# An antibody against a thioredoxin domain, side chain by side chain

Our target is a thioredoxin domain-containing protein from Vagococcus. The site we care about is mostly loops, with a stretch of helix and a little strand.

Here is the target sequence: MELLNDIETVKKHIADEKLSLLYIGQENCSVCHGLKPQIKKIMSEFPDVYTMEVDAMDVPEVAGDFQVLTVPVVLLFVEGKEYLRKVRIIQTAQFKSEVEKIVTGYLSIAE

And here is our starting antibody Fv: VH: QVQLVQSGAEVKKPGASVKVSCKASGYTFTISFIHWVRQAPGQGLEWMGYIYPGFDLTKYNEKFRGKATMTSDTSASTAYMELSSLRSDDTAVYYCARLELNYGAAAYWGQGTTVTVSS VL: DIVMTQSPSTLSASVGDRVTITCKASQDVEYLLAWYQQKPGKAPKLLISDASTLQSGVPSRFSGSGSGTEFTLTISSLQPDDFATYFCQQLEDLPLTFGQGTKLEIK

Modelled complex:
Amino acid sequence: MELLNDIETVKKHIADEKLSLLYIGQENCSVCHGLKPQIKKIMSEFPDVYTMEVDAMDVPEVAGDFQVLTVPVVLLFVEGKEYLRKVRIIQTAQFKSEVEKIVTGYLSIAE
Amino acid sequence: QVQLVQSGAEVKKPGASVKVSCKASGYTFTISFIHWVRQAPGQGLEWMGYIYPGFDLTKYNEKFRGKATMTSDTSASTAYMELSSLRSDDTAVYYCARLELNYGAAAYWGQGTTVTVSS
Amino acid sequence: DIVMTQSPSTLSASVGDRVTITCKASQDVEYLLAWYQQKPGKAPKLLISDASTLQSGVPSRFSGSGSGTEFTLTISSLQPDDFATYFCQQLEDLPLTFGQGTKLEIK
Repeated sequence: MELLNDIETVKKHIADEKLSLLYIGQENCSVCHGLKPQIKKIMSEFPDVYTMEVDAMDVPEVAGDFQVLTVPVVLLFVEGKEYLRKVRIIQTAQFKSEVEKIVTGYLSIAE
Repeated sequence: QVQLVQSGAEVKKPGASVKVSCKASGYTFTISFIHWVRQAPGQGLEWMGYIYPGFDLTKYNEKFRGKATMTSDTSASTAYMELSSLRSDDTAVYYCARLELNYGAAAYWGQGTTVTVSS
Repeated sequence: DIVMTQSPSTLSASVGDRVTITCKASQDVEYLLAWYQQKPGKAPKLLISDASTLQSGVPSRFSGSGSGTEFTLTISSLQPDDFATYFCQQLEDLPLTFGQGTKLEIK
């Protein structure tokens, strides 16, 4: 996942990429520490999805722009629109299944 | 040790304004969200909004848009909330709180500032 | 706005009793639910985050459970220090909203 330090770059990727994932975390966050490696592993199976991450203390605009109230948050965008939101306590098997459904559905139609 | 210390009680007349301060210590002020919560006498808690100091980033509960103005002074590690055009129903205790994103809740609260609006 | 409804509004109990307080959300808030304790003239104190995670320094007689729209706070054996008002808060969506409170009184 590409670490970004700027809200405008995040928004540009969301607008420009057909499929993108935004991981929002914080360095001093034990839940984030356990979750982030699992998200990276899962998303390696979906190479059509551009993946990016931000630290909410470095990019605090995510709180207002994406309604982030706690961390971690994982967002999936399809052509700039939010299709999936998982917050804090994330069941990774369910997350993978939901991403697969969205990604394969999009790719079958976009042909 | 994280601590939030608020300004003292205020008694105001209708139509006046008041500015409540919240001085932070024990952490880096510019990397935390300060939330404001009010509690009318004998009532529950009501979220008013937040400020992220350093970026001057604010978000308001729509109910308080135009009533409350949240600011900060990073050199003084102090958050402020100004209430304008005070009415008797603005009588309440006003709290500042640090909501920690990694805990998913507000772990640190100021002691509260009582604002009384009376004729 | 997500409406948080607590029950009961007032609860009378004796030291040693087991008490349960319920909080219902008008929408699915997943696990994003906190519990606070407030004593007269004092700021709220965080007890539980993420519906069930007990905060450091909070006695183990406090526990939280639930997800989605229905949550409970349980005190297994009431102590004199536990007589207070309790609030739930959802953190799923803005505006952040609290339950109306439950006052726990000595019988």

Every structure we discuss is computed, not measured, and so is every verdict on binding. Antibody residues carry H: for the heavy chain or L: for the light, and target residues have no prefix. Numbering runs sequentially along each chain. Each candidate is made from, and compared with, the best design so far, which we call the incumbent.

## The heavy-chain loops and their light-chain neighbours

We begin with H:Phe55 to Tyr, H:Leu101 to Met and L:Leu94 to Pro, which together are likely an improvement. In CDR-H3, the leucine lies against Met57, Leu69, Thr70 and Val71. The longer, more flexible methionine reaches Ala56, Val68 and Leu69, and keeps the backbone hydrogen bond with Val71. In CDR-H2, the tyrosine holds Pro60 but lets go of Glu61, while the CDR-L3 proline largely withdraws from Leu69. Elsewhere, L:Tyr31 gains a hydrogen bond to Gln91. We cannot credit any one mutation, and all three pass into the new incumbent.

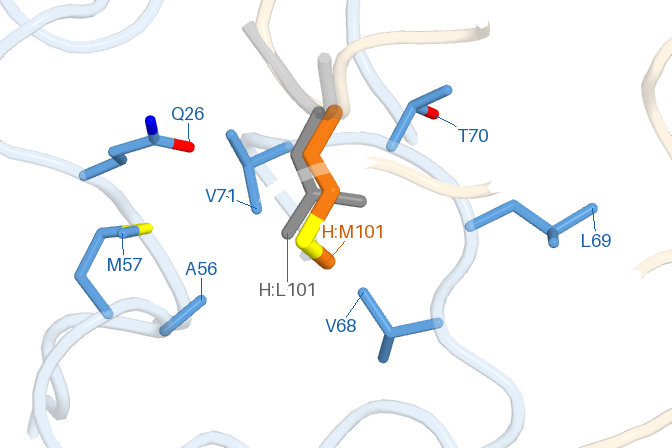
H:Leu101 to Met, with the old side chain gray, the new one orange and target residues, including Ala56, Val68 and Val71, blue. Only one of the repeated predictions is pictured each time, with dashes for its possible hydrogen bonds; only those that persist from model to model count as bonds in the text.

If we mutate L:Asp50 to Arg, binding is predicted to be far poorer. This CDR-L2 aspartate forms a salt bridge with Arg88 and touches Ile89. With arginine, the complex cannot be modelled reliably, so we have no new contacts to read. Repulsion between the two positive side chains is a plausible cause, and we keep the aspartate.

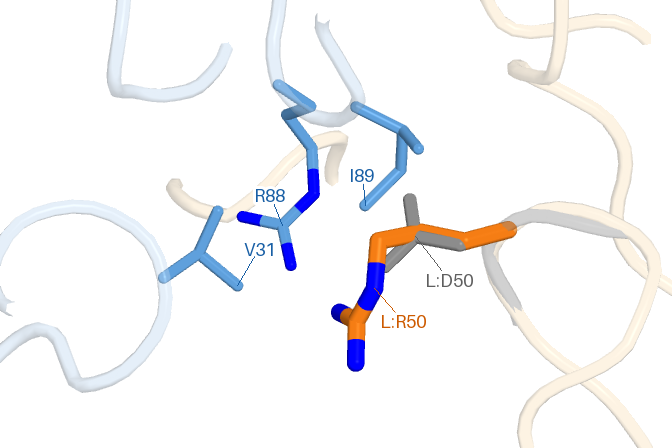
L:Asp50 to Arg, laid onto the earlier design's pose, beside Arg88 and Ile89.

As a result of H:Tyr52 to Leu, H:Leu57 to Gln and H:Met101 to Ile, predicted affinity is lost. In CDR-H2, H:Leu52 only grazes Ala63, where the tyrosine rests, and H:Gln57 gives up Ala63 while hydrogen bonding to the Gly64 backbone. The isoleucine keeps the Val71 bond but shifts from Ala56, Val68 and Leu69 to Thr70 and Val71. Thinner nonpolar cover on the helix may contribute, though the mutations cannot be separated. The incumbent stays.

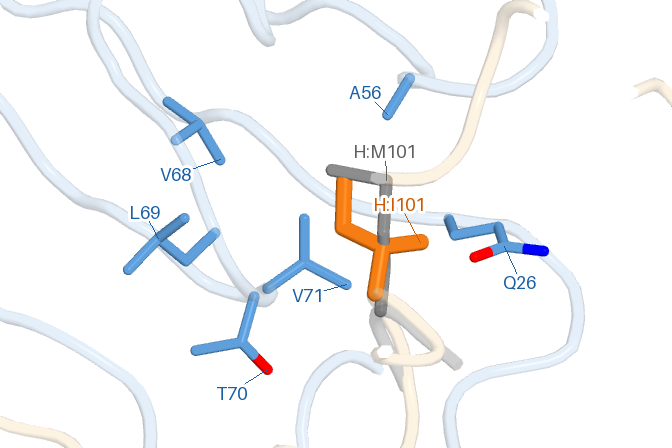
H:Met101 to Ile, with Ala56 and the stretch from Val68 to Val71.

L:Tyr31 to Gly is likely a setback. This CDR-L1 tyrosine leans on Ile89 and Gln91 and hydrogen bonds to the latter. Glycine, with no side chain, scarcely reaches Ile89. A new backbone hydrogen bond from H:Tyr103 to Arg88 apparently does not cover the loss, so we keep L:Tyr31.

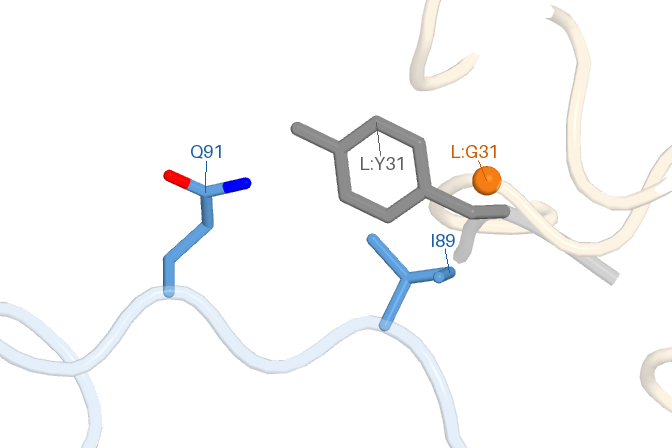
L:Tyr31 to Gly, beside Ile89 and Gln91.

## Around Leu69 and Arg88

If we mutate H:Leu99 to Met, binding is expected to be better. The contacts do not tell us why. This CDR-H3 leucine only brushes Leu69 and Thr70, the methionine makes no lasting contact with the target, and H:Met101 loses its touch on Ala56. This candidate becomes the incumbent.

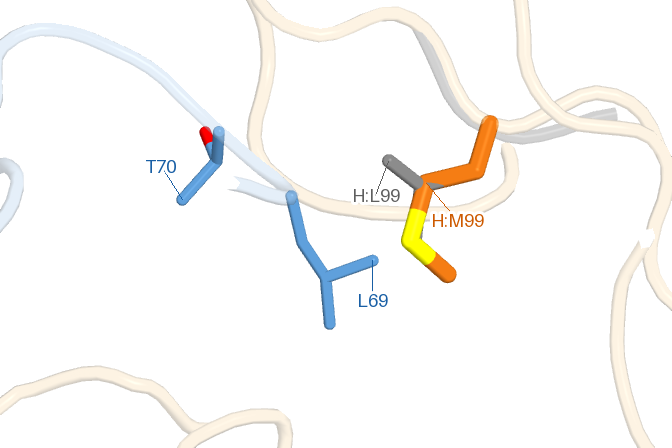
H:Leu99 to Met, with Leu69 and Thr70.

As a result of L:Asp50 to Thr, a great deal of predicted affinity is lost. Threonine still touches Arg88 and even hydrogen bonds to it, but a neutral hydroxyl cannot form a salt bridge. Taken with the arginine candidate, this suggests that the negative charge itself matters here. The aspartate stays.

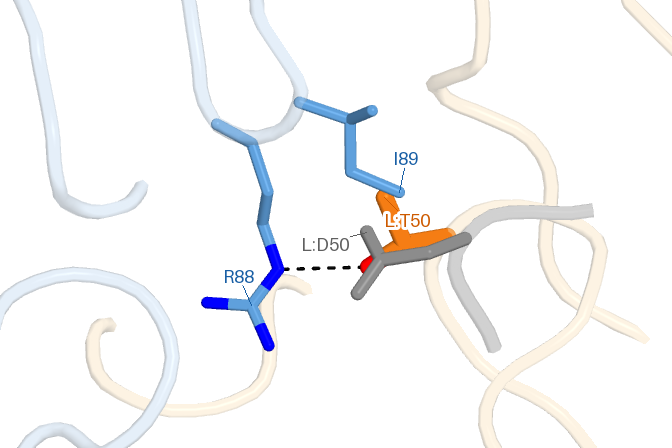
L:Asp50 to Thr, next to Arg88 and Ile89.

L:Leu96 to Phe, in CDR-L3, is likely a step backward. Both side chains sit against Leu69. With the ring in place, H:His35 also meets Leu69, while H:Leu57 loses Ala63. Perhaps the extra bulk disturbs the fit elsewhere, and we retain the leucine.

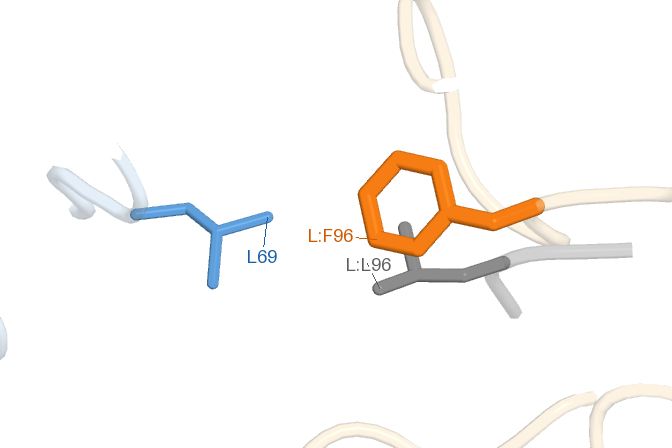
L:Leu96 to Phe, beside Leu69.

If we combine H:Ile31 to Leu, H:Tyr52 to Ile and L:Tyr31 to Leu, binding is predicted to be much poorer. In CDR-H1, the new leucine keeps Met57 and adds Pro60. But H:Ile52 hardly reaches Ala63, and nearby H:Leu57 loses both Ala63 and Gly64. L:Leu31 holds Ile89 while dropping Gln91 and its hydrogen bond. Losing the tyrosines may be the cost, though no mutation is tested alone here. None is kept.

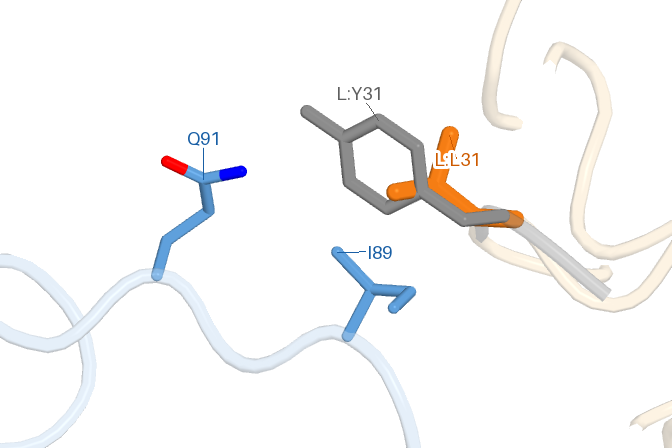
L:Tyr31 to Leu, with Ile89 and Gln91.

With H:Met101 to Val, computed affinity falls sharply. In the incumbent, the methionine spans Ala63, Val68, Thr70 and Val71, and its backbone pairs with that of Val71. The valine candidate yields no trustworthy placement on the target. Valine, like the isoleucine we saw earlier, branches close to the backbone, so we might infer that this spot prefers reach and flexibility. We keep the methionine.

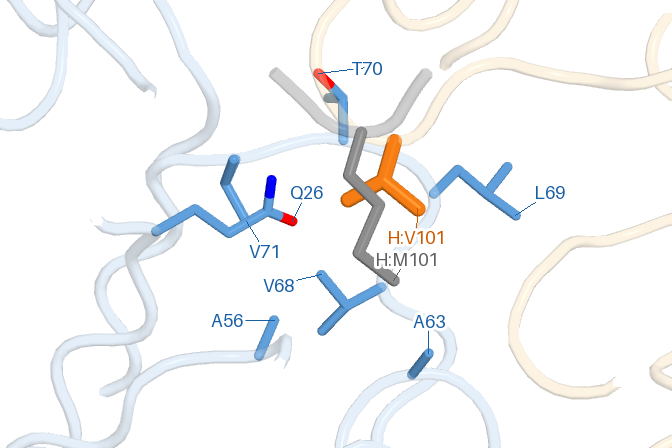
H:Met101 to Val, among Ala63, Val68, Thr70 and Val71.

H:Tyr50 to Pro, L:Asp50 to Ser and L:Leu96 to Thr are together likely a major setback. Beforehand, H:Tyr50 in CDR-H2 and L:Leu96 both touch Leu69, and the aspartate pairs with Arg88. Afterward, the model is too uncertain to give contacts. The candidate removes nonpolar surface and a charge, and proline may strain the backbone, so we cannot apportion the blame. The incumbent stands.

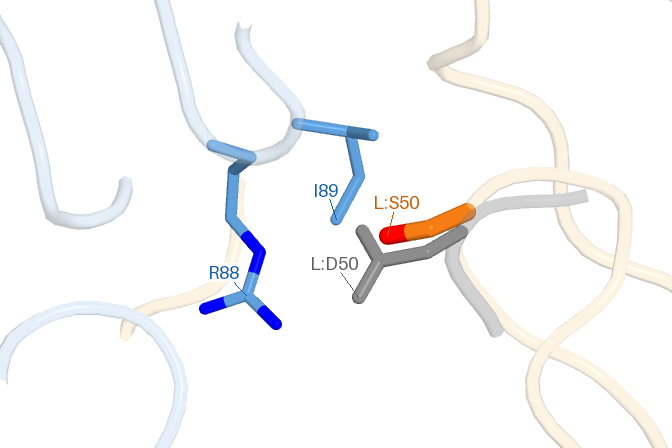
L:Asp50 to Ser, superimposed on the earlier design's pose, with Arg88 and Ile89.

## CDR-H3, the helix and the flanking contacts

If we mutate H:Tyr103 to Ile, binding is predicted to be better. The CDR-H3 tyrosine makes only glancing contact with Arg88. With isoleucine, the backbone here hydrogen bonds to Arg88, and so does that of H:Met101. Since these are main-chain bonds, the side chain may act indirectly, by helping the loop settle. We carry the isoleucine forward.

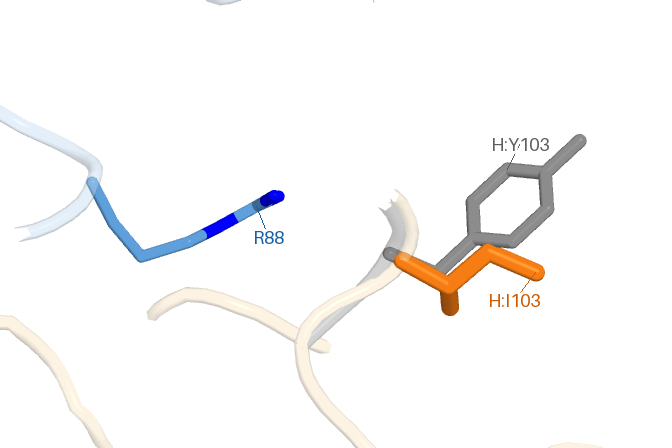
H:Tyr103 to Ile, beside Arg88.

As a result of H:Tyr55 to Ile, predicted affinity is gained. The tyrosine touches only Pro60, whereas isoleucine touches Pro60 and Glu61. Meanwhile H:Met101 regains Ala56 and loses its bond to Arg88. The starting phenylalanine also reaches Glu61, so that contact may not be the whole story; a compact aliphatic group may simply fit this helix well. This candidate is now the incumbent.

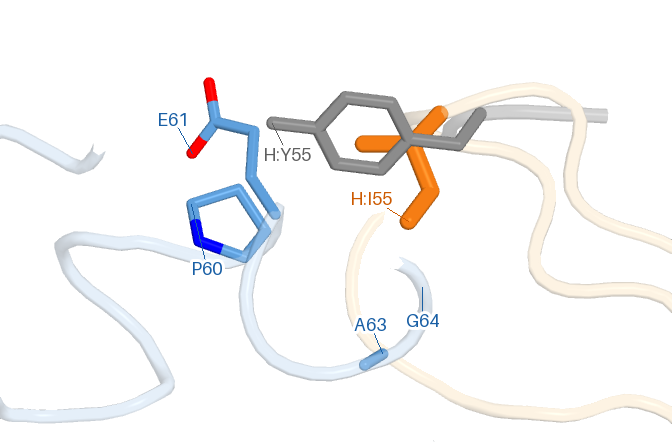
H:Tyr55 to Ile, with Pro60, Glu61, Ala63 and Gly64.

H:Asn102 to Thr is likely a wash. This CDR-H3 asparagine rests against Gln26 and Cys29, hydrogen bonds to the Asn28 backbone, and bonds to Arg88 through its own backbone. Threonine keeps all of these but the Asn28 bond, which therefore seems to add little. We stay with the incumbent.

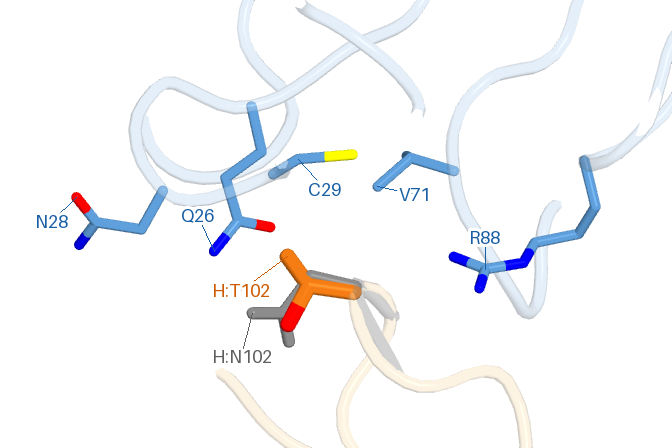
H:Asn102 to Thr, among Gln26, Asn28, Cys29 and Arg88.

If we combine H:Ile31 to Val, H:Phe33 to Leu and L:Leu32 to Val, binding is expected to be far poorer. Each mutation shrinks a side chain in CDR-H1 or CDR-L1. H:Val31 still meets Met57, but H:Leu33 nearly loses the ring's contact with Leu69. Where L:Leu32 covers Val87 and Arg88, valine only skims Val87. Looser packing is a reasonable explanation for the set as a whole, and we keep none of it.

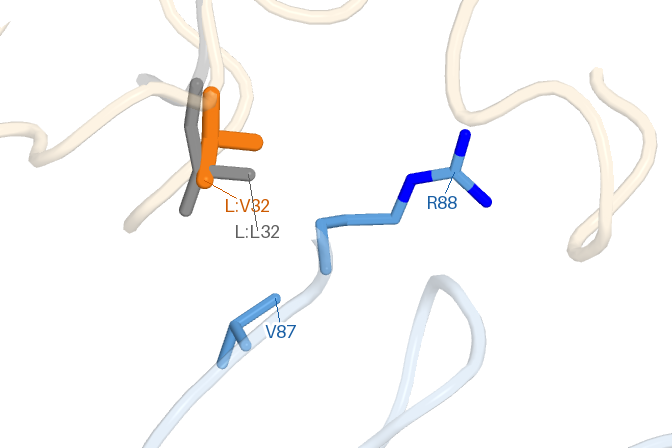
L:Leu32 to Val, beside Val87 and Arg88.

As a result of H:Asn102 to Asp, predicted affinity is neither gained nor lost. Aspartate retains Cys29 and the backbone bond to Arg88, but gives up Gln26 and Asn28. All three residues tried here share those retained contacts, which may explain the tolerance. The asparagine remains.

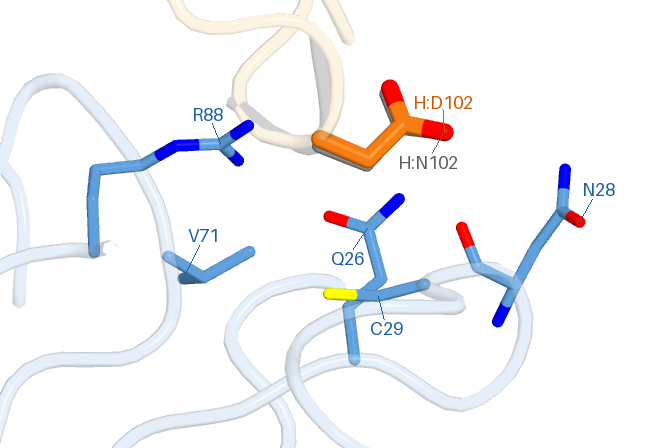
H:Asn102 to Asp, with Gln26, Asn28, Cys29 and Arg88.

H:Gly104 to Gln is likely a large setback. This CDR-H3 glycine has only faint contact with Thr70 and Arg88. Glutamine settles against Thr70, and H:Met101 gains a backbone bond to that residue. However, H:Met101 loses Ala56 and H:Ile103 loses its bond to Arg88. The loop may need glycine's small size or backbone freedom, so glycine stays.

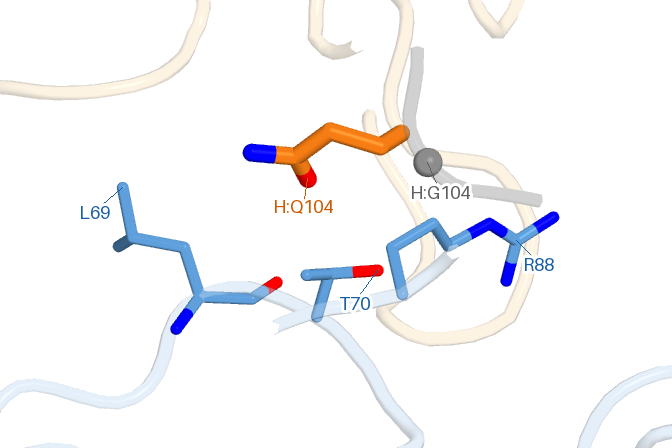
H:Gly104 to Gln, near Leu69, Thr70 and Arg88.

If we mutate H:Leu57 to Arg, binding is predicted to be far poorer. Leucine lies over Ala63 and Gly64. Arginine stays on Gly64, hydrogen bonds to its backbone and forms a salt bridge with Asp65, but it leaves Ala63, as glutamine does in the earlier combination. Polar groups pay a price for shedding water, and these new bonds apparently do not replace the nonpolar fit. We keep the leucine.

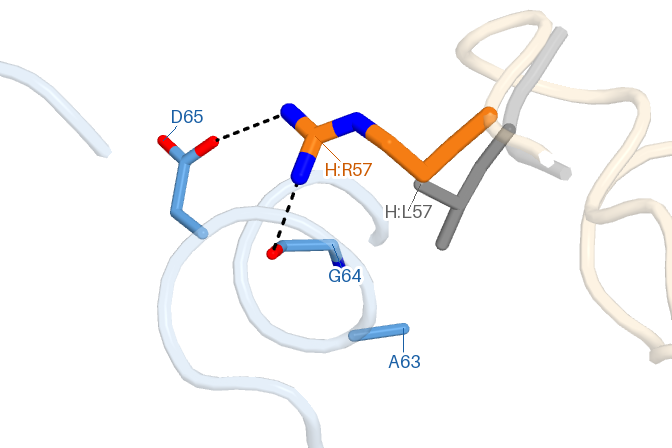
H:Leu57 to Arg, with Ala63, Gly64 and Asp65.

## The interface as a whole

The best design of the series is this one: VH: QVQLVQSGAEVKKPGASVKVSCKASGYTFTISFIHWVRQAPGQGLEWMGYIYPGIDLTKYNEKFRGKATMTSDTSASTAYMELSSLRSDDTAVYYCARMEMNIGAAAYWGQGTTVTVSS VL: DIVMTQSPSTLSASVGDRVTITCKASQDVEYLLAWYQQKPGKAPKLLISDASTLQSGVPSRFSGSGSGTEFTLTISSLQPDDFATYFCQQLEDPPLTFGQGTKLEIK

It differs from the start by H:Phe55 to Ile, H:Leu99 to Met, H:Leu101 to Met, H:Tyr103 to Ile and L:Leu94 to Pro. It is predicted to bind far better, and its interface is modelled with confidence.

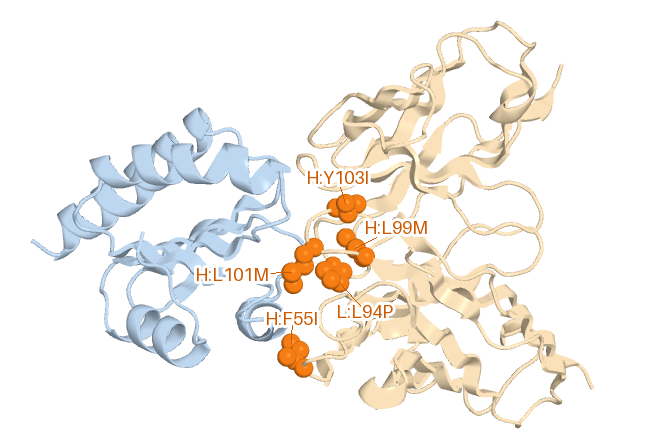
The final complex, with the target pale blue, the binder pale orange and the side chains that differ from the start as orange spheres.

So what does this target want? Around Arg88, the predictions favor a negative charge from L:Asp50, with L:Leu32 against Val87 and Arg88, and L:Tyr31 against Ile89. In CDR-H3, they favor a long, flexible H:Met101 whose backbone pairs with Val71, along with H:Ile103, H:Gly104 and, for reasons the contacts leave open, H:Met99. H:Asn102 is forgiving, accepting threonine or aspartate.

On the helix, the predictions favor nonpolar contact from H:Ile55 and H:Leu57, and against Leu69 they prefer L:Leu96 to a larger ring. The aromatics H:Phe33, H:Tyr50 and H:Tyr52 also look worth keeping, though that evidence comes only from combined mutations.

They argue against removing or reversing the charge facing Arg88, shortening H:Met101 to valine, stripping the side chain from L:Tyr31, crowding H:Gly104, or trading nonpolar contact on the helix for polar bonds, even when the trade brings a new salt bridge.